The target is a DUF3301 domain-containing protein from unclassified sequences. Its site is a largely hydrophobic helical stretch near the N-terminus, with a patch of arginines at one end.

Target sequence: MTPPGLLPLTLLAALAMAWWVNLRARAAALGRCRRVCTRRGVTLLDDTVALERYYLVRDATGRLRLGRVYRFEFNGPEQERGRGWVRLAGPVVVAVALERADGGADVEHPGTE

The starting design, a 65-residue minibinder with two helices: HEEIREMEKKIVTIMMALQILSGLITVYLAAKNPGADEEEVRFHLTLNTLTILFMKEQLEDLENQ

Folding the sequences together gives this model.
């Protein structure tokens, strides 16, 4: 018989890691969104940052990573509301987009810092 | 902040070491008790291995930042 405590400990550790990874991803997305919004002269609406979808992507080293897309909203300089999204490959933000009123999007990549 | 990153590395390292130890203990106990429920042991080792791999991935991500 397996000791009764080892399986629950493994489950708790897996859940704690998953939760921590999600917190890290959201924090990275929020931080990048704030930086982009500040550069663009718009105000990020912090409470609107929400996970929209997951996807699979290979990173620069060829490893398969879980990608996340967060959506967010912002107020423009004339108080117009806009929407955007941020895409992550694992822990790394790979793109941020701010949707324009005409339906287009300005896309920024991390390498343009 | 580098201090926060170093603490995260330590925590993940400790968690991974504990999971490796847990897996070794499970294998030892299963070998010592031939009447152990084979499905339960297999499930636990599978989950344990996946958890270790997940933690290894996260530790590598922290080291490469």
């Amino acid at each position: 018989m397996t000791p009764p405590g080892l399986l629950p400990l493994t489950l708790l550790a897996a859940l704690a890691m998953a939760w921590w990874v999600n917190l890290r991803a959201r924090a990275a997305a929020l931080g990048r969104c704030r930086r982009v919004c500040t550069r663009r002269g718009v105000t990020l609406l912090d409470d609107t940052v929400a996970l929209e979808r997951y996807y699979l992507v290979r990173d620069a080293t060829g490893r398969l990573r879980l990608g996340r897309v967060y959506r967010f909203e912002f107020n423009g300089p004339e108080q117009e509301r806009g929407r955007g999204w941020v895409r992550l490959a694992g822990p790394v933000v790979v793109a941020v987009a701010l949707e324009r009123a005409d339906g287009g999007a300005d896309v920024e990549h991390p390498g343009t810092e | 902040h580098e201090e926060i990153r170093e603490m995260e590395k330590k925590i993940v390292t400790i968690m991974m070491a504990l999971q490796i130890l847990s897996g070794l203990i499970t294998v030892y106990l299963a070998a010592k008790n031939p009447g152990a429920d084979e499905e339960e042991v297999r499930f636990h080792l599978t989950l344990n291995t996946l958890t270790i791999l997940f933690m290894k991935e996260q530790l590598e991500d922290l080291e490469n930042q």

All structures and outcomes here are computed rather than measured, with binding judged from modelled interfaces. The target helix presents L6, L7, T10, L11, A14, M17, W20, V21 and R24, while R63 and R65 lie on a nearby strand. Each step makes mutations in the reference, the best binder so far.

Step 1 makes E57I and L62Y in the second helix, where E57 forms a salt bridge with target R65 and L62 rests against target W20. The variant's predicted affinity comes out far behind the reference. It has no reliable bound pose, so the contacts cannot show which mutation is responsible.

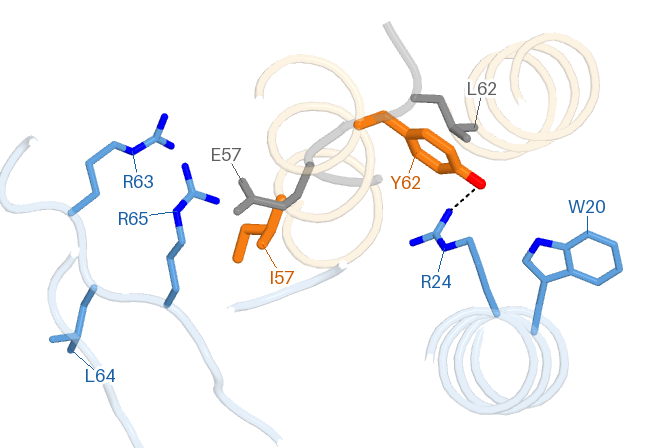
E57I and L62Y near target W20 and R65, with old side chains gray, new ones orange and target residues blue. These views use one predicted model apiece and draw its polar contacts as dashes; only those that persist from model to model count as bonds in the text.

Step 2 pairs A36V, at a loop residue grazing target M1, with E57L, at the salt bridge to target R65. Their computed effect is to weaken binding. The binder's placement is uncertain, leaving the cause open.

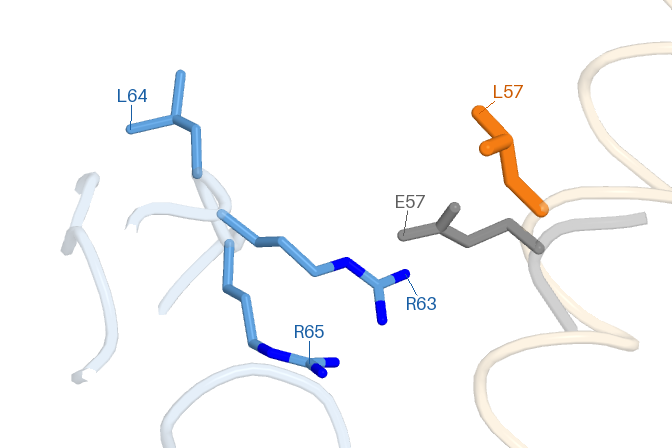
E57L beside target R63, L64 and R65.

Step 3 combines A36V, by target M1, with L24K, at a first-helix position without lasting target contact. The predicted call is better, and this becomes the reference. V36 grazes target T2, K24 stays off the interface, and binder Q58 loses its hydrogen bond to target R24. These contacts do not explain the gain, though lysine may suit an exposed position better than leucine.

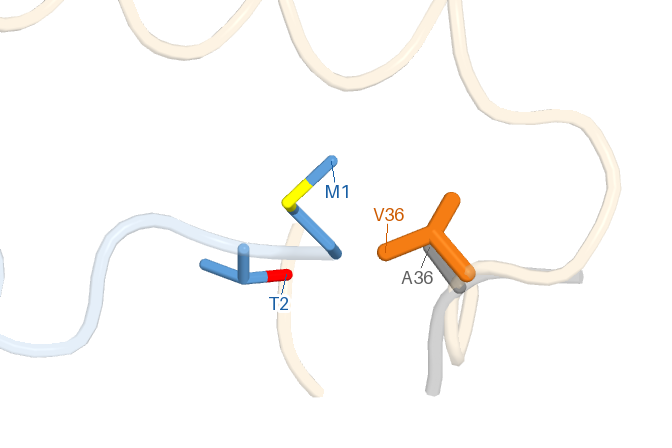
A36V beside target M1 and T2.

Step 4 makes I25L and L62M, where I25 lies against target L6, and L62 against target W20 and R24. The mutant is classed as affinity-reducing in the prediction. L25 keeps its partner and binder V36 gains target M1, but M62 holds only target W20. Losing the contact with target R24 may contribute.

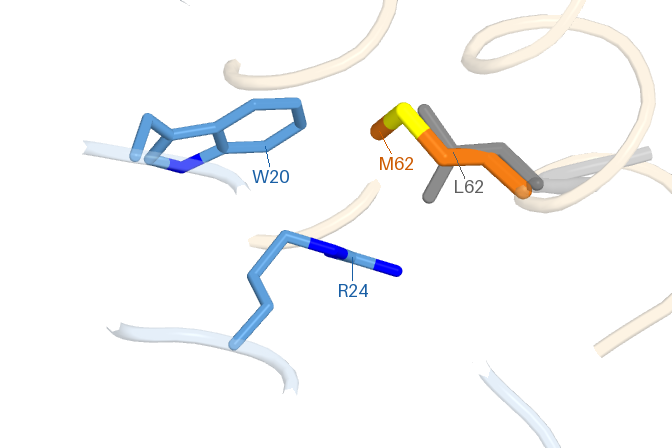
L62M beside target W20 and R24.

Step 5 introduces A30V, N33E and V36P in and beside the loop. A30 has no regular partner, N33 rests on target M1, and V36 brushes target T2. Built from the reference, this variant is modelled as the weaker binder. V30 remains free, E33 and P36 only skim target M1, and binder M55 gains target A13. A looser or reshaped loop could be the cost.

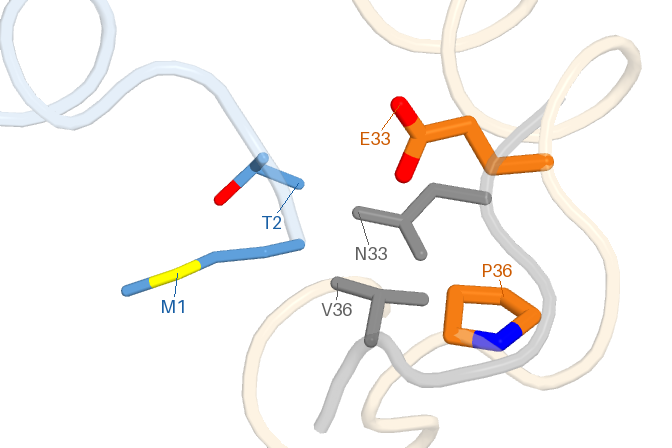
N33E and V36P beside target M1 and T2.

Step 6 makes S22T, T51V and I52V. S22 lightly touches target L6 and T10, T51 sits against target A14, and I52 is off the interface. With these mutations the binder is expected to bind more tightly, and it becomes the reference. The three positions keep their contact patterns, while binder F54 loses target A18. Valine may suit the nonpolar target A14 better than threonine's hydroxyl does, but no mutation is tested alone.

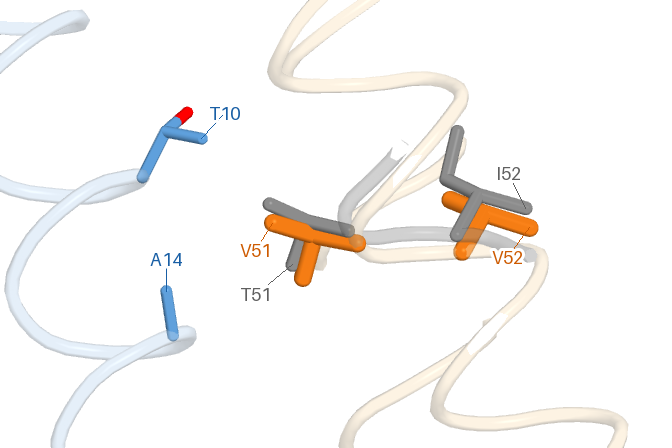
T51V and I52V with target T10 and A14.

Step 7 tries L29E and F54L, where L29 meets target P3 and F54 covers target M17 and V21. Set against the reference, computed affinity falls far behind. E29 only brushes target P3 and L6, and L54 scarcely reaches target M17. Both probably give up hydrophobic packing, one by adding charge and the other by shrinking.

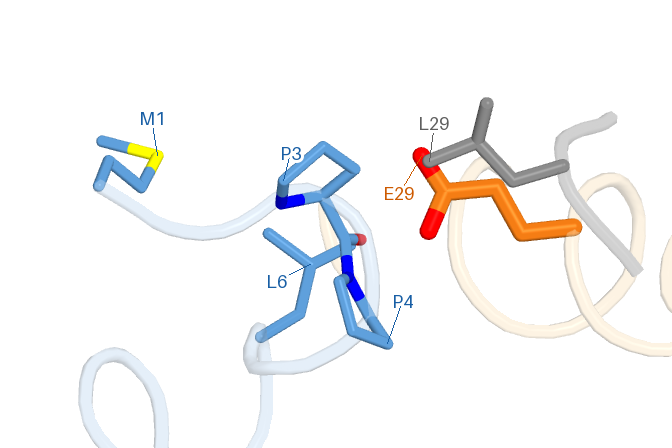
L29E near target P3 and L6.

Step 8 makes N33H, Q58N and E60D. N33 touches target M1 and hydrogen-bonds to its backbone, Q58 lies on target M17 and V21, and E60 forms a salt bridge with target R63. Together the mutations weaken predicted binding. H33 and D60 lose steady contact, and N58 retains only target M17. The shorter side chains at 58 and 60 seem to lack the reach.

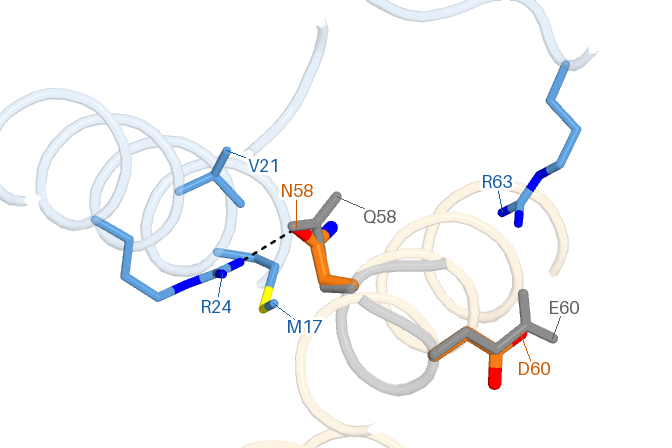
Q58N and E60D with target M17, V21, R24 and R63.

Step 9 combines E8Y and H44V. E8 leans on target W20, while H44 nestles among target L6, L7 and T10, hydrogen-bonding to the threonine. The computed verdict is far worse, and no dependable pose emerges. Valine cannot make histidine's hydrogen bond, a plausible cause, although E8Y may also matter.

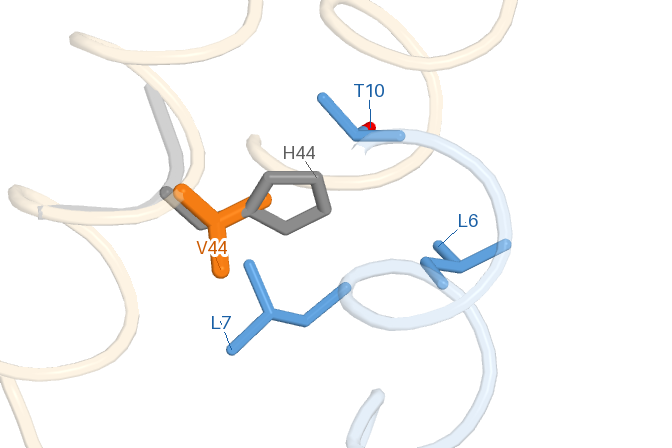
H44V, laid onto the earlier design's pose, with target L6, L7 and T10.

Step 10 makes E8W, I25Y and E57D, replacing residues that contact target W20, L6 and R65 respectively. The prediction classes this mutant as strongly affinity-reducing. Its position on the target is unresolved, so crowding by the two new aromatic side chains is only a guess.

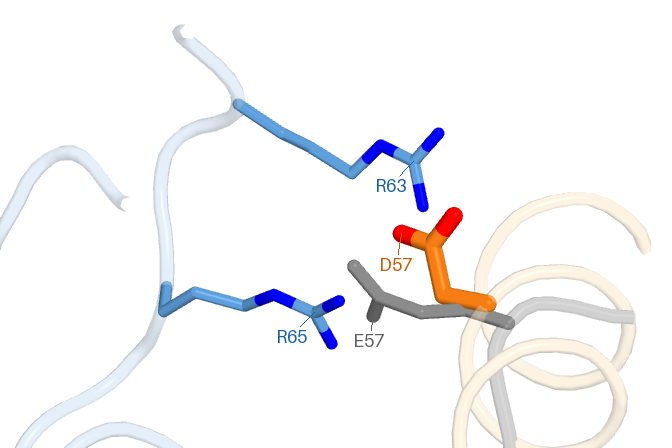
E57D beside target R63 and R65.

Step 11 pairs L53D, at a position with no steady target partner, with E57L, at the salt bridge to target R65. This variant is predicted to be the stronger binder and becomes the reference. D53 stays off the target, L57 lies against target R65, and binder N33 loses its packing with target M1. Leucine can cover the aliphatic part of an arginine, and aspartate one turn away may make up for the lost charge. Since E57L was part of a loss in step 2, its value appears to depend on context.

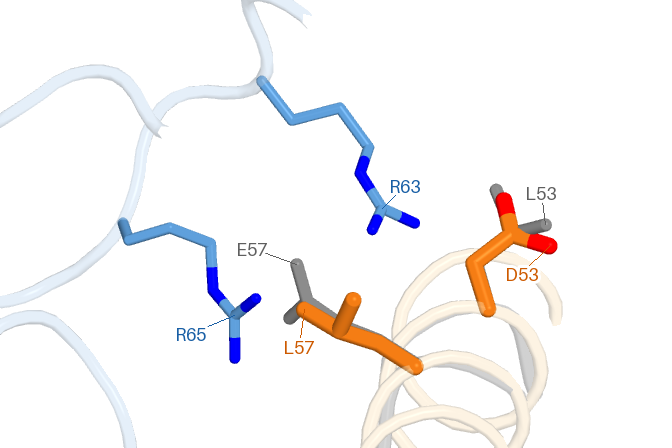
E57L and L53D with target R63 and R65.

Step 12 makes V12I, at a contact with target W20, and T49R, outside the interface. Afterward the binder is expected to hold about as tightly as the reference, which stays. I12 reaches target M17 as well as W20, and binder Q19 gains target A13, but the added contacts bring no clear benefit.

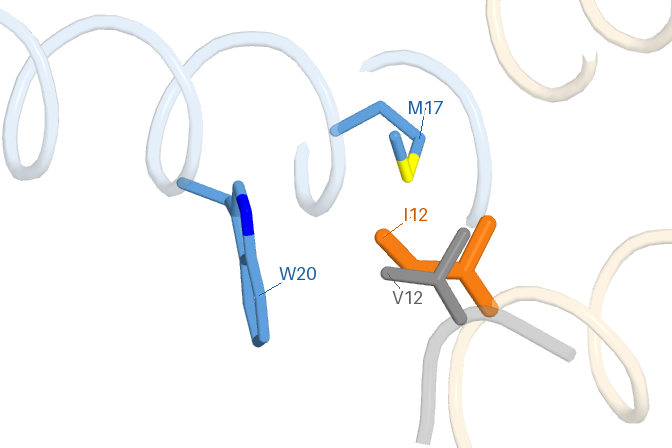
V12I beside target M17 and W20.

Step 13 introduces E60I, D61E and Q65H. E60 pairs with target R63, D61 pairs with target R65 and touches target P91, and Q65 grazes target R24 and P91. Modelled affinity comes out far behind the reference, with no trustworthy pose. Disturbing both remaining salt bridges at once is a likely contributor.

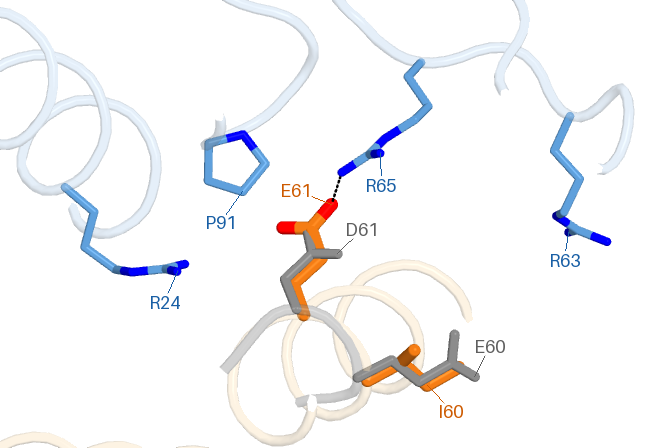
D61E and E60I with target R63, R65 and P91.

Step 14 makes E8D and T22A. E8 both rests on and hydrogen-bonds to target W20, and T22 sits against target L6. The predicted effect is weaker binding. D8 keeps the packing without the hydrogen bond, and A22 hardly reaches target L6, suggesting that length matters at one or both positions.

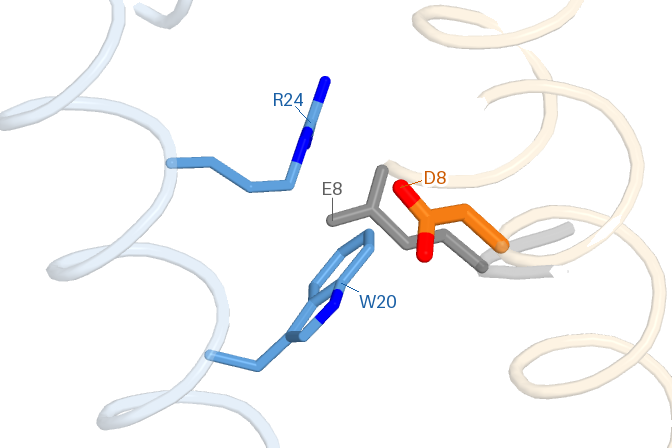
E8D beside target W20 and R24.

Step 15 joins V12I, next to target W20, with T46R, at a residue lacking regular target contact. The computed call is about even, and the reference stays. I12 again spans target M17 and W20, while R46 finds no partner. The extra methyl group seems merely tolerated.

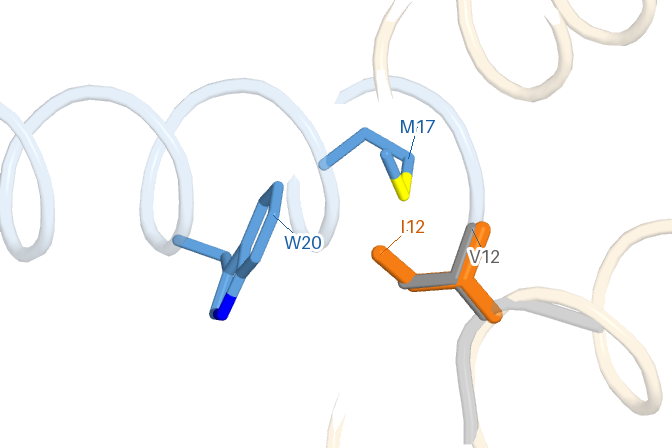
V12I with target M17 and W20.

Step 16 tries M15D and L57A, where M15 lies against target M17 and L57 against target R65. The mutant is computed to be sharply affinity-reducing and cannot be placed with confidence. A carboxylate facing the hydrophobic helix is probably costly, and alanine offers the arginine less surface.

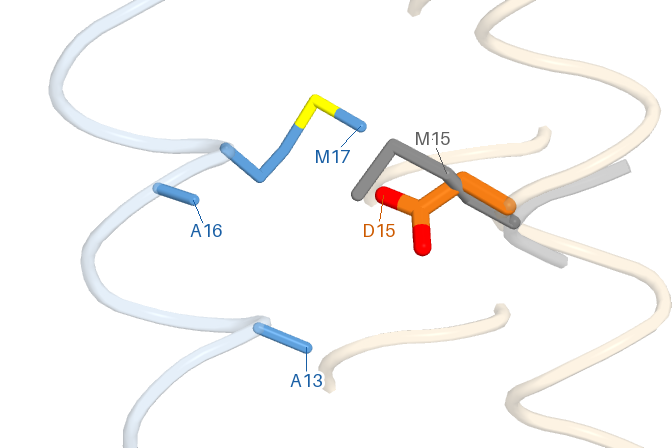
M15D near target A13, A16 and M17.

Step 17 makes H44F and Q58L. H44 contacts target L6 and L7 and hydrogen-bonds to target T10; Q58 contacts target M17, W20 and V21 and, in this reference, hydrogen-bonds to target R24. The variant is modelled as a much weaker binder, without a settled pose. Neither new side chain can form those hydrogen bonds, which may account for the drop.

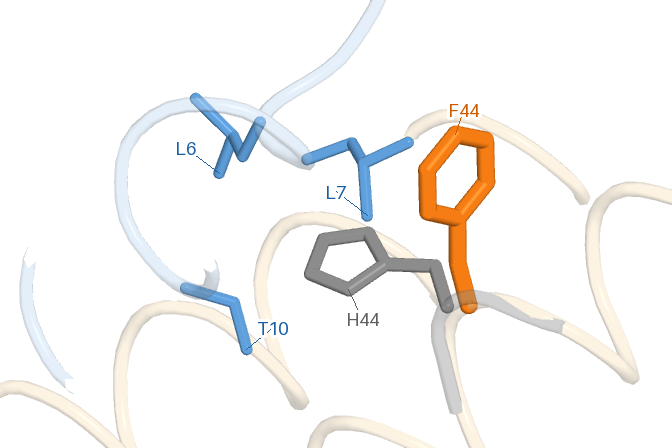
H44F, laid onto the earlier design's pose, with target L6, L7 and T10.

The best design overall comes from step 11 and carries S22T, L24K, A36V, T51V, I52V, L53D and E57L. It is predicted to bind far better than the start, with a confidently modelled interface.

Final sequence: HEEIREMEKKIVTIMMALQILTGKITVYLAAKNPGVDEEEVRFHLTLNTLVVDFMKLQLEDLENQ

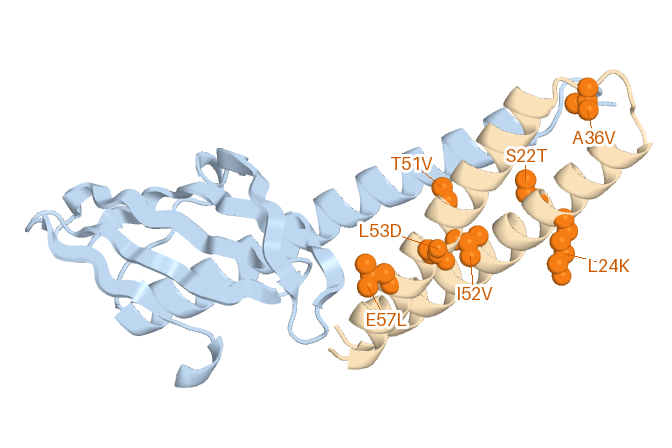
The final complex, with the target pale blue, the binder pale orange and side chains that differ from the start as orange spheres.

The predictions favor a nonpolar binder face along the target helix: I25 and F43 on target L6 and L7, L47 on target T10 and L11, V51 on target A14, M15, F54 and M55 around target M17, and V12 and L62 on target W20. Binder T22 adds packing on target L6. Within that face they favor hydrogen-bonding side chains, with Q19 and H44 at target T10, E8 at target W20 and Q58 at target R24. At the strand, acidic E60 and D61 pair with target R63 and R65, while binder position 57 can be leucine, at least alongside D53.

Because the mutations came in groups, the lessons for single positions are inferences. The favored designs carry their new charges off the interface, at binder positions 24 and 53. They avoid charge at the hydrophobic contacts 15 and 29, shorter side chains at 8, 54, 58 and 60, and nonpolar replacements for H44 and Q58.